User: The target is a chemotaxis phosphatase CheX-like domain-containing protein from Alicyclobacillus.

Target sequence: MSTTISENDVLDSALSAVATVIPLSMRPHHKPLLVHGSYVQASMGVLIAVIGELQGRLVLDASAATFSDVAEAMYGVTLEAEMLESFVGEIGNMVAGNAVSTLSNLGITVNISPPTVLVGETKIAGFQRGVHLPLELSNSGEMNVVWMTDERK

Starting binder: MRVKLYVEEGVEVDLMEVLREMLKVLRERGQAEGSQVVSLGDVELEFEIRDNTMNIRVRRARRSQ

Backbone model:
């Protein structure tokens, strides 16, 4: 078991999970960006708490149109309103579950909370440090993957 | 395929669970026309696929009338 756990391991696990769950080509727009203190989620997203050998919050953030395109790509359905919101929660659950599995293979044991779906502009605050990876999803827009931690370690 | 959701007045249901059942239906039959009923605790979910539309009807589970 490694005694050092990096933000890069978490971010790589989350990116791999997104790529596994979502059947769209994707590429990072930029290197990961540092976020301090707060992050504004513009349209729709899902937050999942990660607890255990790592502690933090994983957020997936995109427009309603982008999440709807994901639903079309995965299942051939057009989702709106509350069903789309539920889908966003399920995407969060799938991605986080996959990421947990990947972290377990690296010897890192964590659990995840139920997903919290965020609708509308939402400021997420109260964390010390975060990293933000904006992903371009082919022809569907942008999805932001954010990892927020309260730990000084 | 379009998805329409109808929840009986006064019925409470976790829409995440409704979504999960919908996804199971889609994996099982694709978009083939037909109906099926799924029980979810005290609630019934009816999934009807017709005319490129899935109608999801949520109602309180009841004994036969």
């Amino acid at each position: 078991m490694s005694t050092t756990i990096s933000e890069n391991d978490v971010l790589d696990s989350a990116l791999s999970a997104v790529a596994t769950v979502i059947p769209l080509s994707m590429r990072p727009h930029h290197k990961p960006l540092l976020v301090h203190g707060s992050y504004v989620q513009a349209s729709m997203g899902v937050l999942i708490a990660v607890i255990g050998e790592l502690q933090g919050r994983l957020v997936l953030d995109a427009s309603a149109a982008t999440f709807s395109d994901v639903a079309e790509a995965m299942y051939g359905v057009t989702l709106e309103a509350e069903m789309l919101e539920s889908f966003v929660g399920e995407i969060g659950n799938m991605v986080a579950g996959n990421a947990v599995s990947t972290l377990s293979n690296l010897g890192i044991t964590v659990n995840i909370s139920p997903p919290t779906v965020l609708v509308g502009e939402t400021k997420i605050a109260g964390f010390q440090r975060g990293v933000h990876l904006p992903l371009e999803l082919s022809n569907s827009g942008e999805m932001n993957v954010v990892w927020m931690t309260d730990e000084r370690k | 395929m379009r998805v329409k959701l109808y929840v009986e007045e006064g019925v409470e249901v976790d829409l995440m669970e409704v979504l999960r059942e919908m996804l199971k239906v889609l994996r099982e039959r694709g978009q083939a026309e037909g109906s099926q009923v799924v029980s979810l605790g005290d609630v019934e979910l009816e999934f009807e696929i017709r005319d490129n539309t899935m109608n999801i009807r949520v109602r309180r589970a009841r004994r036969s009338q």

Advisor: All structures and outcomes here are predictions, so real binding may differ.

User: What does M1A+R2Y+L23V+I56L do to the binder?

Advisor: M1 makes backbone hydrogen bonds with target G76 and T78, L23 rests against target Y75, and R2 and I56 graze target T78 and M83, respectively. The variant scores far below the start. It has no reliable placement, and no single substitution can be blamed.

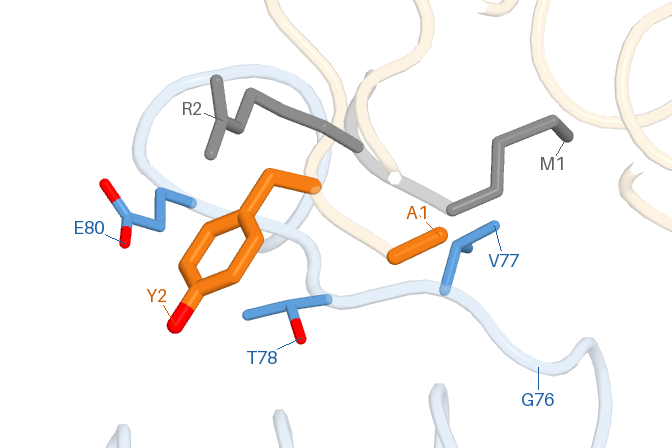
M1A and R2Y (old side chains gray, new orange) beside target G76, V77 and T78 (blue). Throughout, dashed lines are the polar contacts of just the one model drawn; a bond that most other predictions lack is treated as absent in the text.

User: And M16S+L19I+M22I+L26W?

Advisor: Along the binder's helix, M16 meets target G89 and E90; L19, target M83, S86, F87 and E90; M22, target L79; and L26, target V77. The calculation strongly disfavors the combination. Its docking is uncertain, perhaps because so much of the contact face is reshaped.

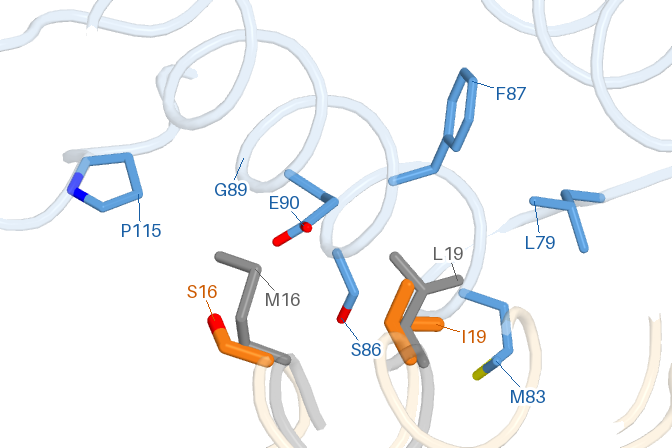
L19I and M16S, overlaid on the earlier pose, near target M83, F87 and E90.

User: What about L19A+R20K+L23A+I56L?

Advisor: Besides the L19, L23 and I56 contacts already described, this involves R20's salt bridge to target E90. The predicted loss is large. No dependable pose emerges; the alanines may remove too much hydrophobic surface.

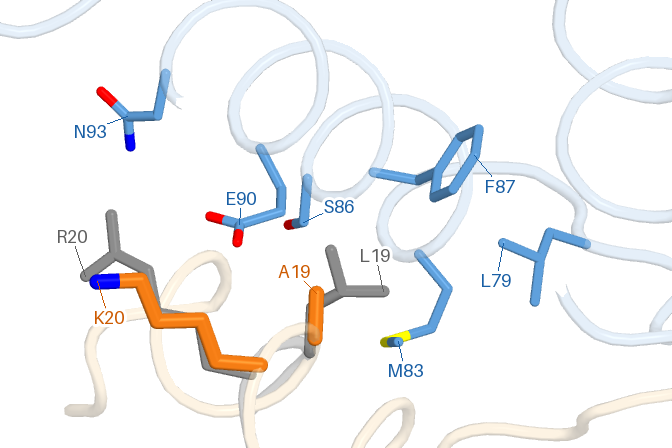
L19A and R20K with target M83, F87 and E90.

User: How does L19V alone fare?

Advisor: L19 lies against target M83, S86, F87 and E90. Valine is predicted to be beneficial, and this variant becomes the incumbent, the design to build on. V19 keeps all but the E90 contact, while L23 reaches target F87 and R27 hydrogen-bonds to target Y75. A shorter side chain may let the helices settle together.

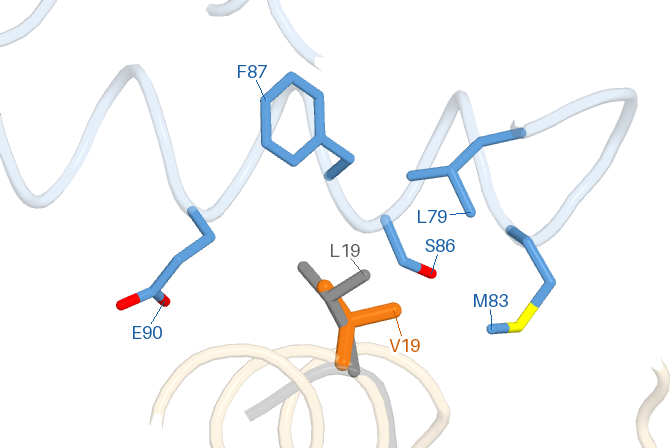
L19V facing target M83, S86, F87 and E90.

User: What happens with L23I?

Advisor: L23, a helical turn along, now touches target Y75 and F87. The calculation favors isoleucine, which is carried forward. Only the Y75 contact persists, so the contacts don't explain the gain.

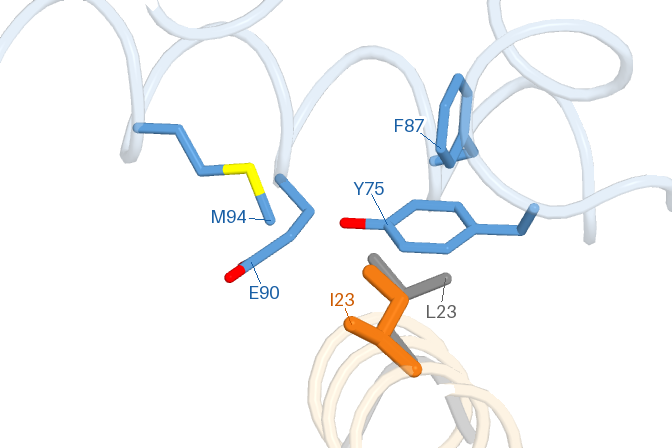
L23I near target Y75 and F87.

User: And I23V?

Advisor: I23 leans on target Y75. Valine scores below the incumbent. It still meets that ring, but presumably covers it less fully.

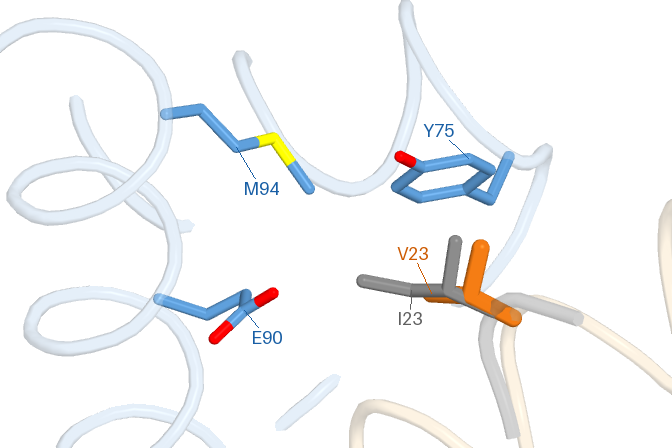
I23V beside target Y75 and M94.

User: What comes of L5I+R20N+I23A+I56V?

Advisor: Strand residue L5 contacts target M83, which I56 brushes; R20 pairs with target E90, and I23 meets target Y75. The set is predicted to destabilize the complex greatly. The binder cannot be placed reliably, possibly because it gives up both a positive charge and nonpolar bulk.

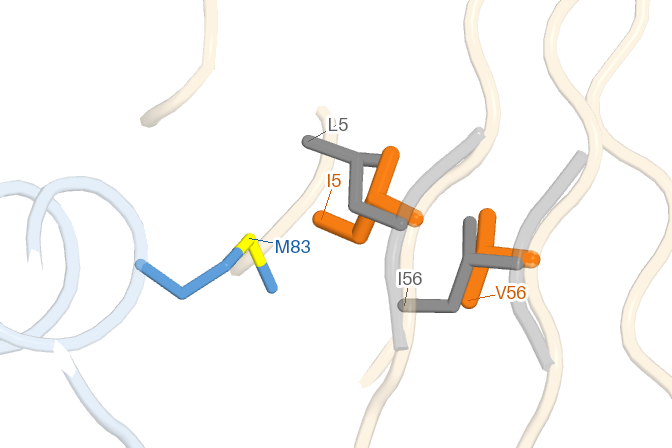
L5I and I56V, overlaid on the earlier pose, with target M83.

User: What does R27N do?

Advisor: R27, on the helix, hydrogen-bonds to target Y75. The substitution is predicted to be neutral, so arginine stays. Asparagine hardly reaches the tyrosine, suggesting the bond contributes little.

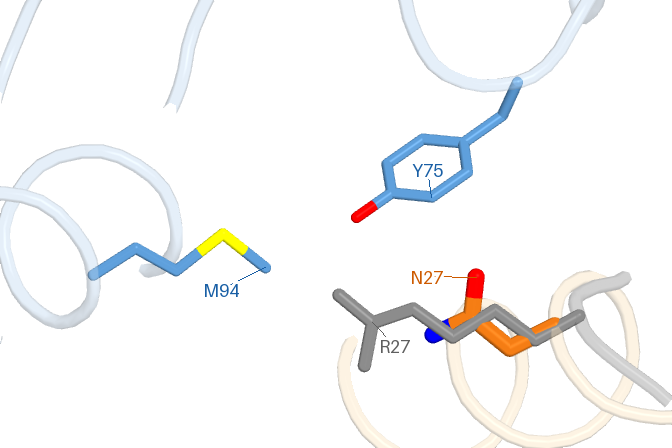
R27N near target Y75 and M94.

User: How about L26Y?

Advisor: L26 sits against target Y75 and V77 in the incumbent. Tyrosine brings a large predicted loss. It keeps Y75 but loses V77, which binder M1 now touches. The larger ring may fit poorly beside this target loop.

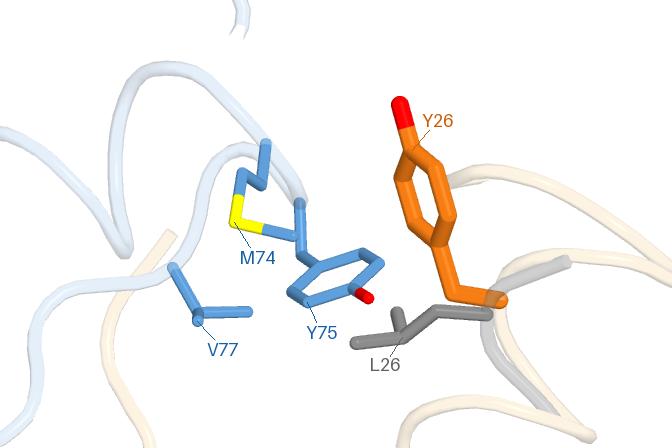
L26Y with target M74, Y75 and V77.

User: And M16E?

Advisor: M16 currently contacts target G89 and P115. Glutamate is predicted to be deleterious. Its carboxylate lands near target E90, where like charges probably repel.

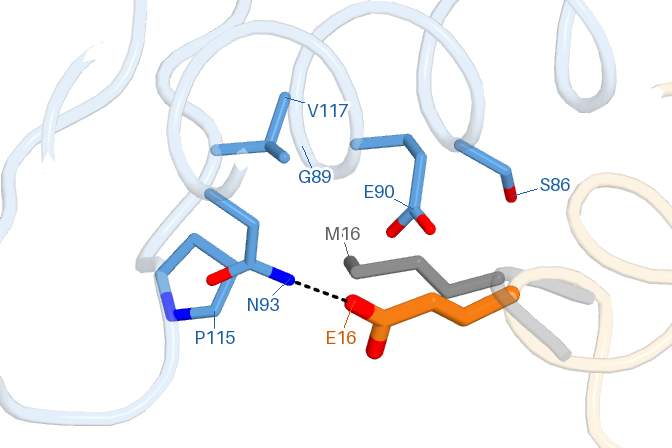
M16E near target G89, E90 and P115.

User: What about I23L+L26I+Q31H+R63H?

Advisor: I23 and L26 share target Y75, and L26 also meets target V77. In the binder's loops, Q31 hydrogen-bonds to target G76's backbone, while R63 has no lasting contact. The variant scores level with the incumbent and is not adopted. L23 adds target F87, I26 loses target V77, and H31 rests on target G76 while bonding to target Y75's backbone. These effects may cancel, or each be small.

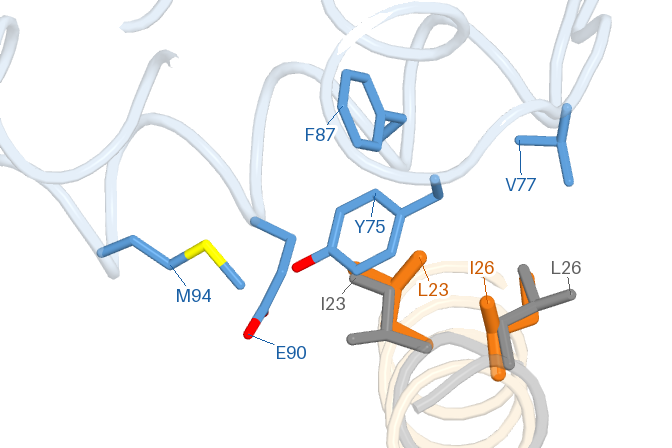
I23L and L26I beside target Y75, V77 and F87.

User: How does V19P fare?

Advisor: V19 nestles against target M83, S86 and F87. Proline is strongly disfavored by the calculation. It trades M83 for target E90, M22 picks up target M83, and the V3 and L15 backbones bond to target T78 and S86. Those additions don't explain the loss; more likely proline, lacking an amide hydrogen, strains the binder's helix.

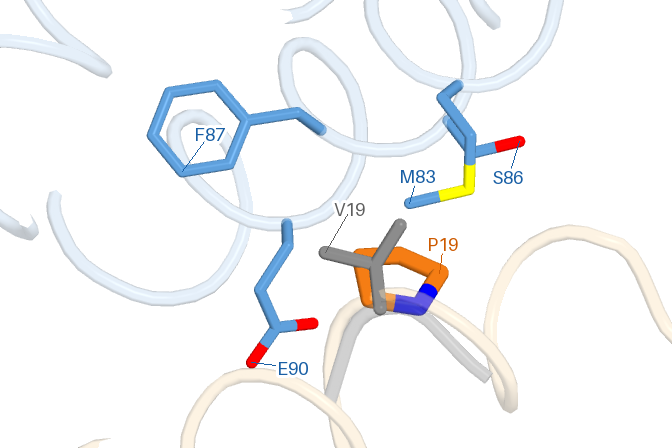
V19P facing target M83, S86, F87 and E90.

User: And M22I?

Advisor: M22 extends from the helix to target L79. Isoleucine scores far below the incumbent. It merely skims target M83, and L26 loses target V77. Methionine's reach and flexibility seem to matter here.

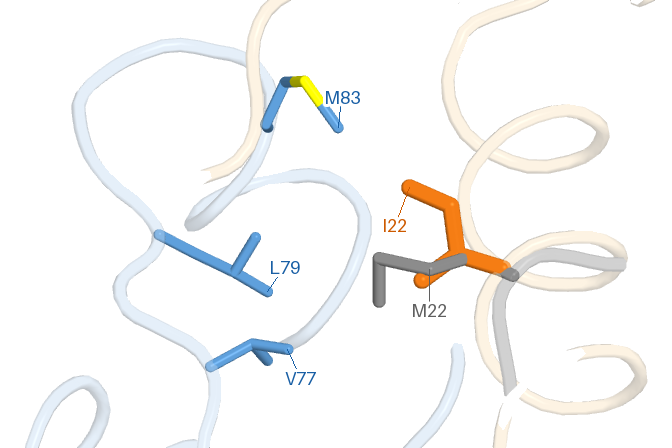
M22I with target V77, L79 and M83.

User: What happens with M16I+L26I+Q31H+T53V?

Advisor: M16 touches target G89 and P115, L26 target Y75 and V77, and Q31 target G76's backbone; strand residue T53 has no consistent target partner. The combination is predicted to stabilize the complex and becomes the incumbent.

I16 lies across target S86, G89 and E90, I26 keeps target Y75, and H31 again engages target G76 and Y75's backbone. V3 gains a backbone hydrogen bond with target T78, and V19 reaches target E90. Closer seating may be responsible, but no substitution can be credited alone.

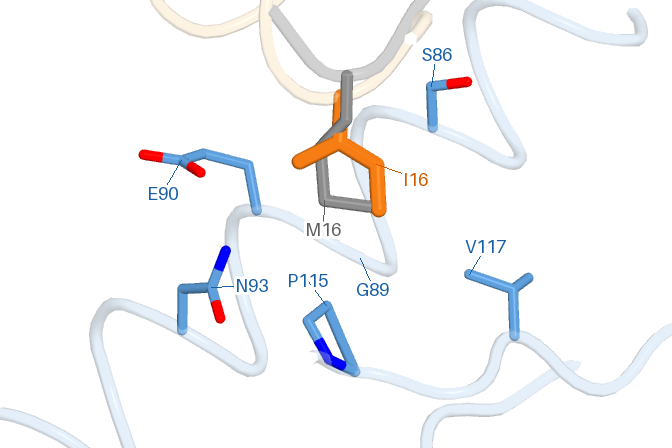
M16I near target S86, G89, E90 and P115.

User: What does L15E do?

Advisor: Helix residue L15 contacts target E82. The prediction is essentially unchanged, and leucine stays. Like charges now sit close together, but solvent may screen them at this end of the interface.

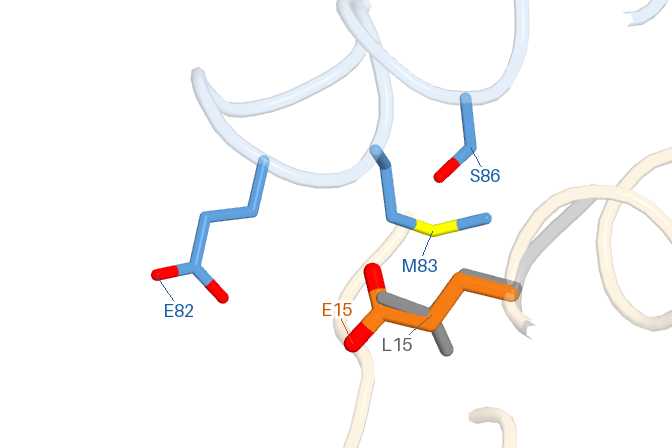
L15E beside target E82, M83 and S86.

User: How about V19L?

Advisor: V19 now touches target M83, S86, F87 and E90. Leucine is predicted to be strongly deleterious. It keeps those partners, but I16 loses target G89 and E90, and I26 loses target Y75. The extra length probably props the helices apart.

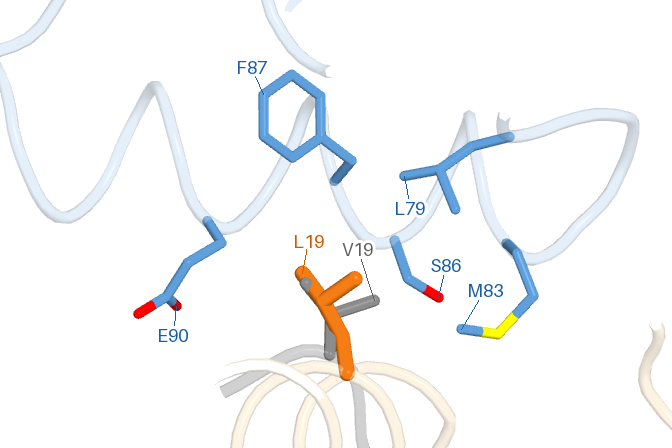
V19L facing target M83, S86, F87 and E90.

User: And L15N?

Advisor: L15 rests on target E82. Asparagine is predicted to be neutral, leaving the incumbent in place. It only brushes target E82 and S86, suggesting that packing here matters little.

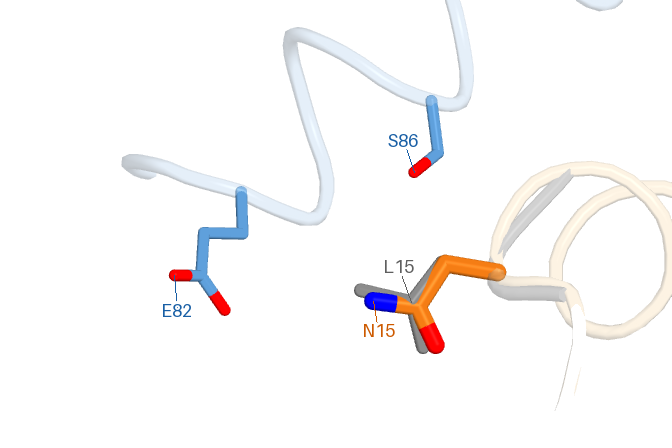
L15N with target E82 and S86.

User: What about V19N?

Advisor: V19 covers target M83, S86, F87 and E90. The result is a predicted loss. Asparagine touches target S86 and F87 and hydrogen-bonds to S86 and the M83 backbone, while binder L15's backbone also bonds to S86. These bonds probably fail to repay the cost of burying a polar amide.

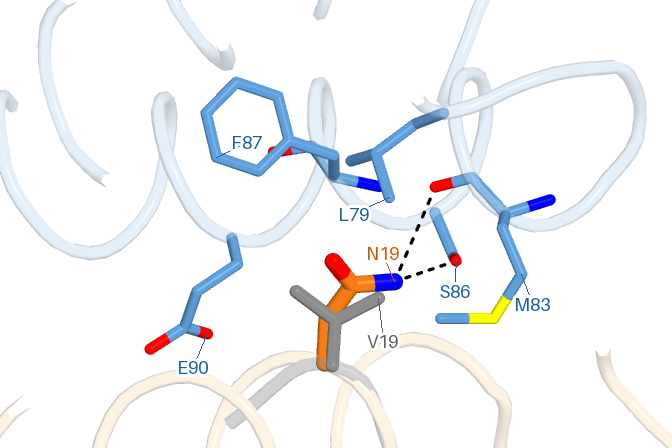
V19N near target M83, S86 and F87.

User: Which design is best overall, and what does this target want?

Advisor: The best carries M16I+L19V+L23I+L26I+Q31H+T53V and scores far above the start.

Final binder: MRVKLYVEEGVEVDLIEVVREMIKVIRERGHAEGSQVVSLGDVELEFEIRDNVMNIRVRRARRSQ

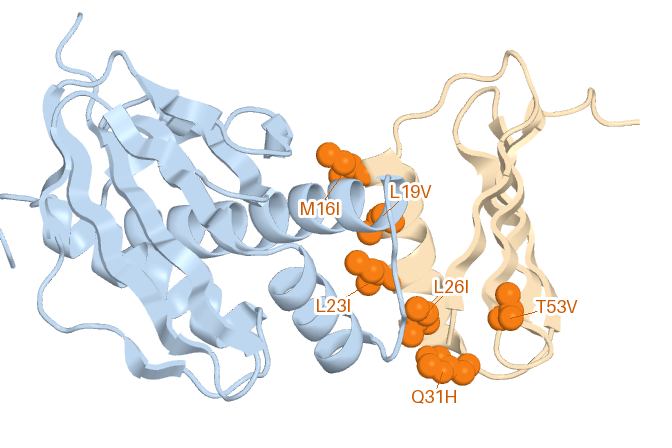
The final complex, with the target pale blue, the binder pale orange and substituted side chains as orange spheres.

The predictions favor a closely fitted, mostly hydrophobic helix face. On the binder, that means compact valine at 19 against target M83, S86 and F87, flexible methionine at 22 reaching target L79, and isoleucine at 23 on target Y75. I16, I26 and H31 are favored as a group with V53.

The modelled interface also keeps backbone pairing from M1 and V3 to the target's G76–T78 loop, L5 on target M83, and R20's salt bridge to target E90, though none is tested alone. Binder positions 15 and 27 tolerate the polar replacements tried.

The calculations argue against leucine, proline or asparagine at binder position 19, glutamate at 16, isoleucine at 22, valine at 23 and tyrosine at 26. Along this helix, they appear to reward side-chain fit more than added bulk or hydrogen bonds.